# A two-helix minibinder against UPF0122 protein E5Z56_06135

The starting design is a 68-residue minibinder whose two helices lie against a largely helical surface of its target, the Ruminococcus UPF0122 protein E5Z56_06135 (the sequence may represent one domain).

Target: MEKNIENSLLLDFYGELLTDKVRYATEMYYNDDLSLSEIADDMGITRQGVRDLIKRAEGNLQTFEEKLGLHKRFVETQEGLSKLKKSLEETKCVLDKEDKSSVIAKVDEMTLVVNELLNQE

Starting design: HMSFGERERARRRRERAQLKELLKLTKELRAELEKWLGDDGAAGRRARRLAKRIIATVDKLVEISKAN

The binder's first helix runs from the target's Tyr14 and Leu17, past its Leu118 and Val107, to its Lys100. The second returns along the target's Leu95, Leu88 and Leu81. All structures and binding outcomes here are computer predictions rather than measurements.

Each step alters the current lead, the best design so far. Residues belong to the binder unless identified as the target's.

## Step 1

In the first helix, Leu22 rests on the target's Leu84 and Val114, and Leu29 on its Val107. Do the replacements Leu22→Asp and Leu29→Lys damage binding?

They do: predicted binding suffers greatly, and both are dropped. The variant has no reliable pose from which to read contacts. Placing charges against a hydrophobic surface is probably costly, though either could be responsible.

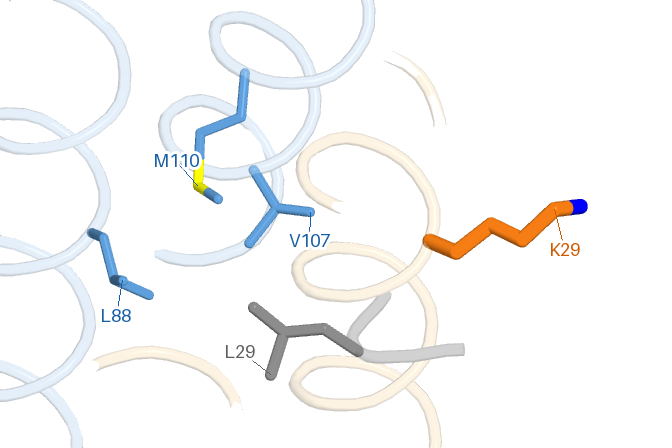
Leu29→Lys, overlaid on the earlier pose near the target's Leu88, Val107 and Met110, with the old side chain gray, the new one orange and target residues blue. Dashes in these pictures mark polar contacts in a single prediction; the text counts only contacts that most of the models share.

## Step 2

Phe4 lies against the target's Tyr14, Glu16, Leu17 and Leu70. Arg30 touches the target's Ile104 and Val107 and forms a salt bridge with its Asp108. Are Phe4→Leu and Arg30→Val favourable?

No, they are predicted to be unfavourable, and the lead stands. The binder shifts, Leu4 misses the target's Tyr14 despite gaining a backbone hydrogen bond to its Glu16, and Val30 makes no lasting contact. Both smaller side chains may lack the necessary reach.

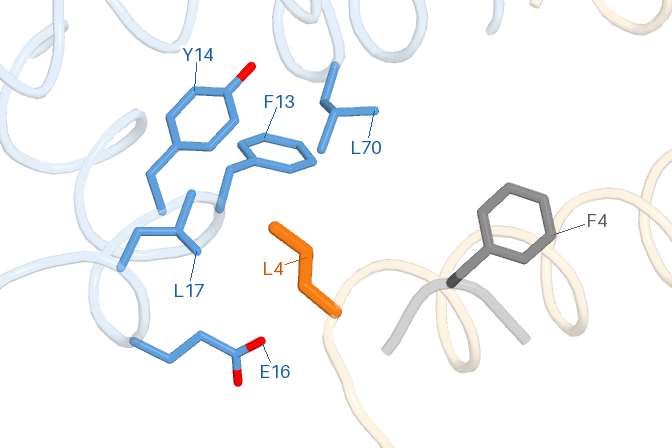
Phe4→Leu, with the old binder overlaid on the new pose, beside the target's Phe13, Tyr14, Glu16, Leu17 and Leu70.

## Step 3

Arg7 pairs with the target's Glu16, while Glu15 only grazes its Arg73 and Thr77. Would Arg7→Lys and Glu15→Gln make the design bind any differently?

No, predicted binding is essentially unchanged, and neither is kept. Lys7 preserves the salt bridge and Gln15 stays marginal, which likely explains the tolerance.

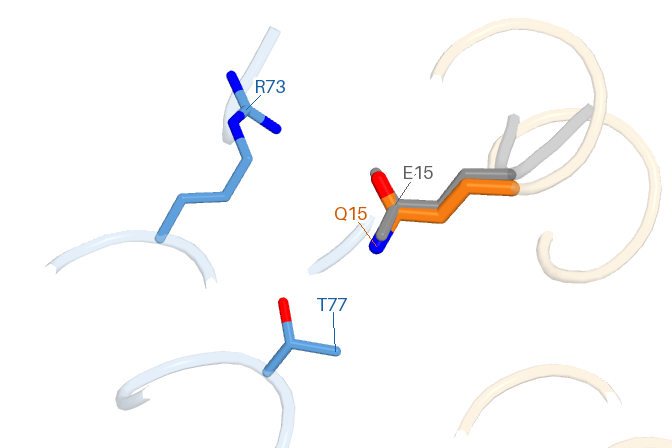
Glu15→Gln near the target's Arg73 and Thr77.

## Step 4

Leu37, ending the first helix, contacts the target's Lys100, Val103 and Ile104. Val58, in the second, meets its Leu81 and Lys85. Do Leu37→Asn and Val58→Ile harm binding?

They do: computed binding falls sharply, so the lead stays. Ile58 adds the target's Leu84, but polar Asn37 loses hold of its patch. That loss is a plausible cause, although it is not tested alone.

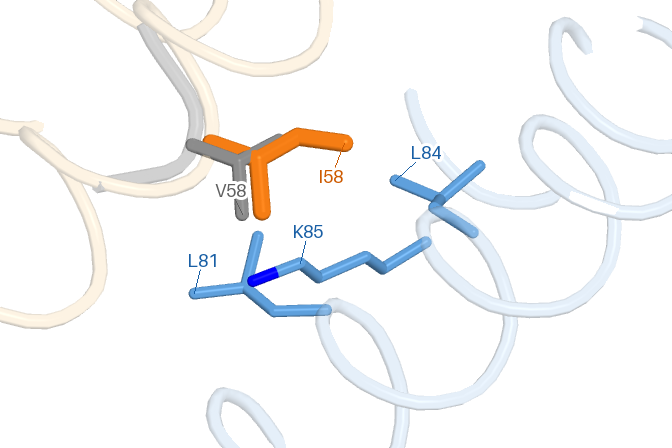
Val58→Ile beside the target's Leu81, Leu84 and Lys85.

## Step 5

Glu34 leans on the target's Ile104, and Lys35 has no regular partner. Is the pair Glu34→Ala and Lys35→Ile a favourable change?

No, the prediction is unfavourable, and both are discarded. Ala34 hardly reaches the target's Ile104, and Ile35 stays clear. Nearby, Leu33 trades the target's Leu95 and Val107 for its Ile104, so the harm may come indirectly through altered packing.

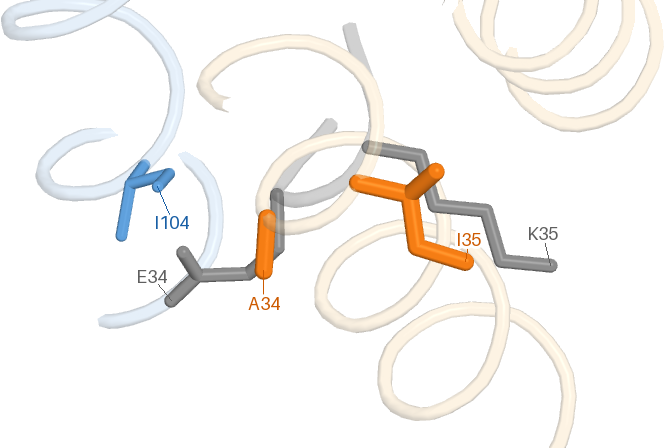
Glu34→Ala and Lys35→Ile near the target's Ile104.

## Step 6

Leu37 sits on the target's Lys100, Val103 and Ile104. Arg48, in the second helix, touches the target's Leu95, hydrogen-bonds to its backbone and pairs with the target's Asp96. Would Leu37→Trp and Arg48→Phe alter binding?

Yes, the design is expected to bind far more weakly and is set aside. The pose moves, Trp37 lands on the target's Leu95, Glu98 and Lys100, and Phe48 disengages. Excess bulk, the lost salt bridge or both may be to blame.

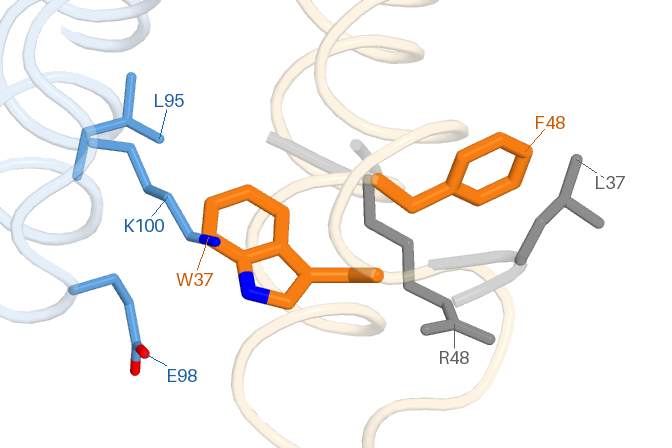
Leu37→Trp and Arg48→Phe, with the old binder overlaid on the new pose, near the target's Leu95, Glu98 and Lys100.

## Step 7

Arg30 spans the target's Ile104, Val107 and Asp108, while Leu61, late in the second helix, contacts its Leu81. Do Arg30→Lys and Leu61→His damage binding?

They do: modelled binding is much poorer, and the lead holds. Lys30 keeps the salt bridge but loses the target's Ile104, and His61 still meets its Leu81. Histidine may suit that nonpolar partner poorly, but the contacts hardly explain so large a fall.

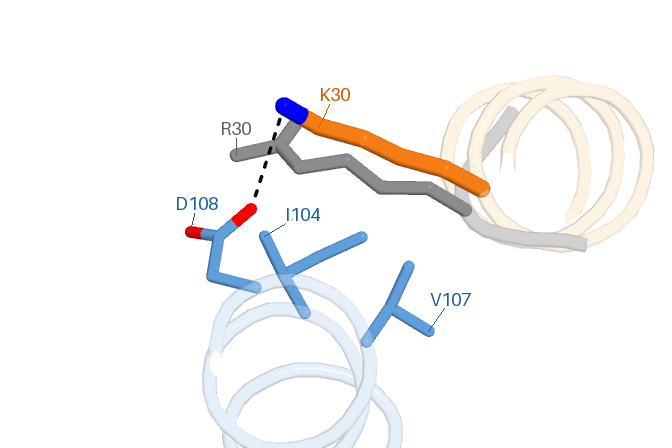
Arg30→Lys beside the target's Ile104, Val107 and Asp108.

## Step 8

Midway along the first helix, Thr26 touches the target's Met110. In the second, Ala51 touches its Lys92. Are Thr26→Ile and Ala51→Ile favourable?

Yes, they are predicted to be favourable, and both enter the current lead. Ile26 stays on the target's Met110, while Ile51 reaches its Leu88, Thr91 and Lys92. More nonpolar surface probably fits this stretch better, though the credit cannot be divided.

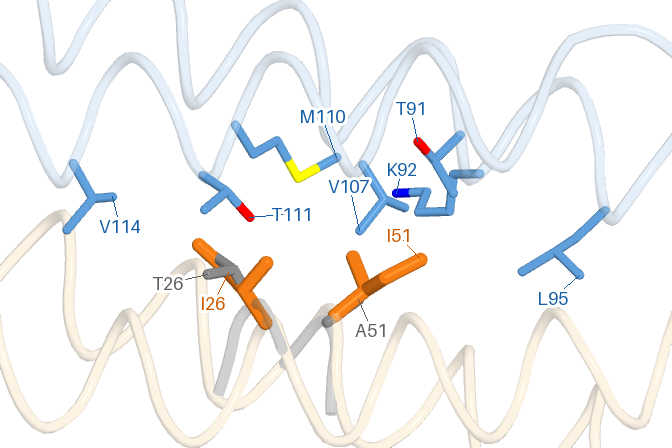
Thr26→Ile and Ala51→Ile among the target's Thr91, Lys92, Leu95, Val107, Met110, Thr111 and Val114.

## Step 9

Early in the second helix, Gly44 brushes the target's Leu95. Further along, Ile54 rests on its Leu88. Would Gly44→Arg and Ile54→Ser change binding?

Yes, predicted binding is stronger, and both are carried forward. Arg44 hydrogen-bonds to the backbone of the target's Leu95 and Asp96 and forms a salt bridge with its Glu98. Ser54 still touches the target's Leu88, and Ile51 gains its Leu95. The arginine may complement this acidic loop, or the serine may leave Ile51 more room.

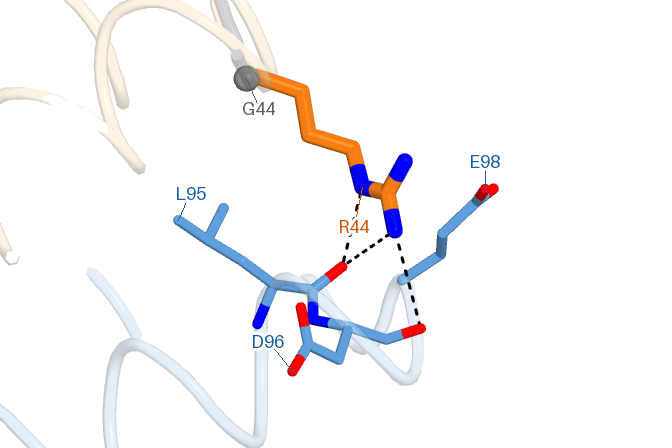
Gly44→Arg beside the target's Leu95, Asp96 and Glu98.

## Step 10

Glu8 lies on the target's Leu70, and Lys60 makes no consistent contact. Do Glu8→Gln and Lys60→Leu hurt binding?

They don't: computed binding is stable, and the lead is retained. Gln8 keeps the same partner and Leu60 finds none, suggesting that neither original charge matters much.

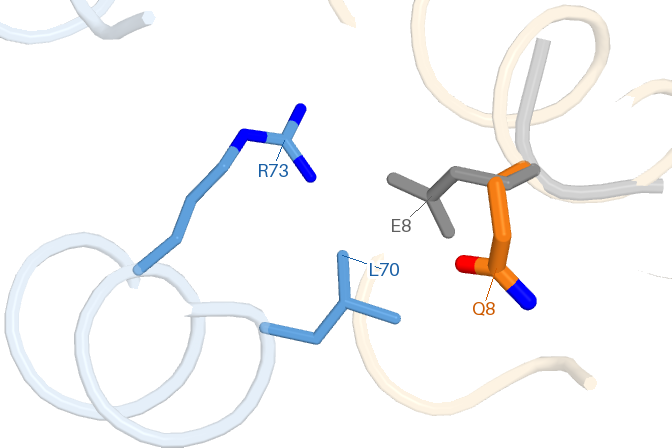
Glu8→Gln near the target's Leu70 and Arg73.

## Step 11

Phe4 nestles among the target's Tyr14, Glu16, Leu17 and Leu70, and Leu19 meets its Leu117 and Leu118. Are Phe4→Arg and Leu19→Trp favourable?

No, the prediction is strongly unfavourable, and neither is adopted. Arg4 pairs with the target's Glu16 but abandons the other three residues and approaches its like-charged Arg23. Trp19 adds the target's Leu81 and Val114. Losing the phenyl ring may outweigh these gains, or the tryptophan may crowd the interface.

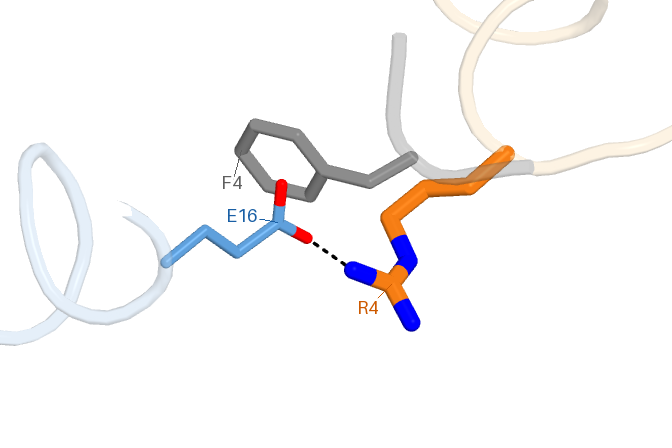
Phe4→Arg, with the old binder overlaid on the new pose, beside the target's Glu16.

## Step 12

Glu8 touches the target's Leu70, while Thr57 has no stable partner. Would Glu8→Gln and Thr57→Val make any difference?

No, binding is expected to be about the same, so the lead stays. Gln8 again keeps its contact, and Val57 likely gains nothing because it does not engage the target.

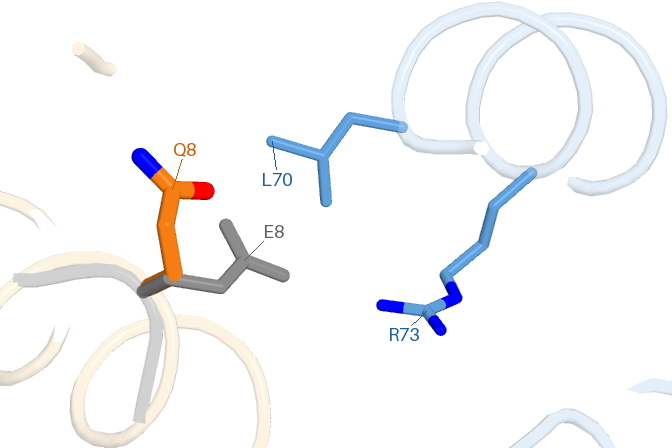
Glu8→Gln beside the target's Leu70 and Arg73.

## Step 13

Glu34 now only skims the target's Ile104. Ser65, ending the second helix, touches the target's Phe74 and hydrogen-bonds to its Gln78. Do Glu34→Ala and Ser65→Thr damage binding?

They don't: predicted binding holds level, and neither is kept. Thr65 retains the hydrogen bond while trading the target's Phe74 for its Thr77. Ala34 remains marginal, so the loss in step 5 may reflect Lys35→Ile or the different lead.

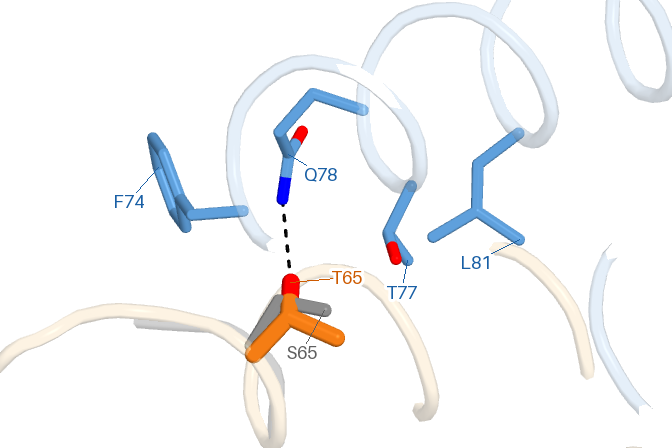
Ser65→Thr among the target's Phe74, Thr77, Gln78 and Leu81.

## Step 14

Arg48 pairs with the target's Asp96 and sits near its like-charged Lys92. Ser65 meets its Phe74 and Gln78. Are Arg48→Lys and Ser65→Thr favourable?

They are neutral in the prediction, leaving the lead in place. Lys48 keeps the salt bridge and touches the target's Leu95, while Thr65 keeps both partners. Preserving the charge and the hydroxyl appears sufficient.

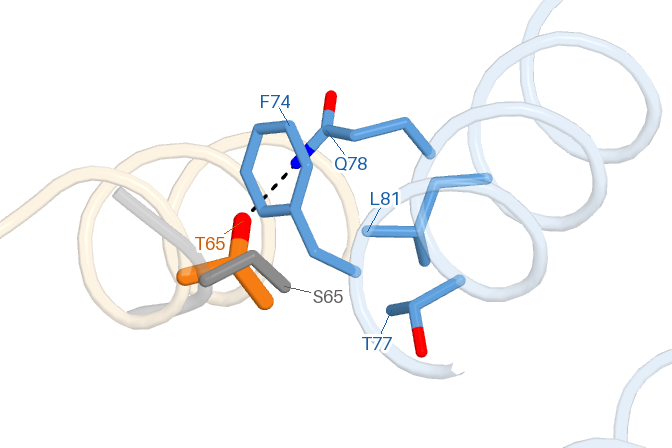
Ser65→Thr near the target's Phe74, Thr77, Gln78 and Leu81.

## Step 15

Leu37 covers the target's Lys100, Val103 and Ile104, and Arg44 engages its Leu95, Asp96 and Glu98. Would Leu37→Val and Arg44→Gly change binding?

No, modelled binding barely differs, and the lead stands. Val37 keeps only the target's Lys100, and Gly44 just brushes its Leu95. Neighbours may compensate, as Trp36 gains the target's Val94 and Arg48 its Leu95. This cautions against crediting Arg44 alone for step 9.

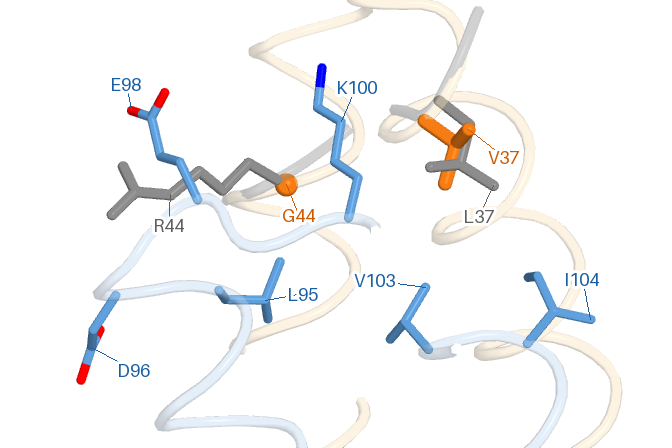
Leu37→Val and Arg44→Gly near the target's Leu95, Asp96, Glu98, Lys100, Val103 and Ile104.

## Step 16

Arg16 hydrogen-bonds to the backbone of the target's Leu118, and Ile51 contacts its Leu88, Thr91, Lys92 and Leu95. Do Arg16→Ile and Ile51→Leu weaken binding?

They don't: predicted binding is steady, and neither is adopted. Ile16 loses the hydrogen bond, which seems dispensable. Leu51 keeps all four partners, probably because it has similar size and character.

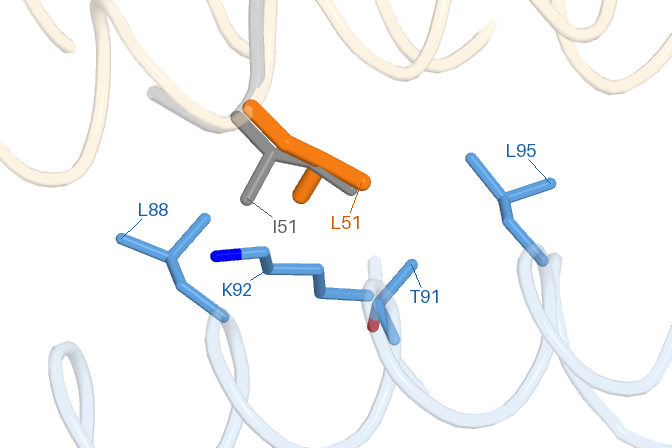
Ile51→Leu among the target's Leu88, Thr91, Lys92 and Leu95.

## The final design and what the target wants

The best design comes from step 9 and carries Thr26→Ile, Gly44→Arg, Ala51→Ile and Ile54→Ser. It is predicted to bind far better than the start, with a confidently modelled interface.

Final design: HMSFGERERARRRRERAQLKELLKLIKELRAELEKWLGDDGAARRRARRLIKRSIATVDKLVEISKAN

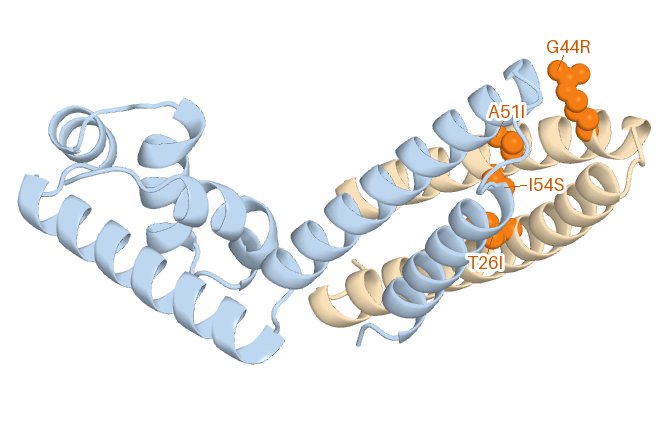
The final complex, with the target pale blue, the binder pale orange and side chains that differ from the start as orange spheres.

Because the replacements come in pairs, preferences at single positions are inferences. The predictions favor a hydrophobic face on both helices: Leu19, Leu22, Ile26 and Leu29 along the target's last helix, isoleucine or leucine at 51 against the target's Leu88 and Leu95, and Leu61 on its Leu81. Serine suffices at 54. Toward the ends of the first helix, they favor phenylalanine at 4 and leucine or valine at 37.

Around that core, the predictions favor arginine at 30 for the target's Ile104 and Asp108, positive charges at 7 and 48 for its Glu16 and Asp96, and a hydroxyl at 65 for its Gln78. Arg44 suits the acidic loop but appears optional.

They argue against charges at 22 and 29, histidine at 61, asparagine at 37, tryptophan at 19 or 37, and giving up Phe4 or the charge at 48. Adding hydrophobic side chains at 35, 57 or 60, which do not engage the target, brings no predicted benefit.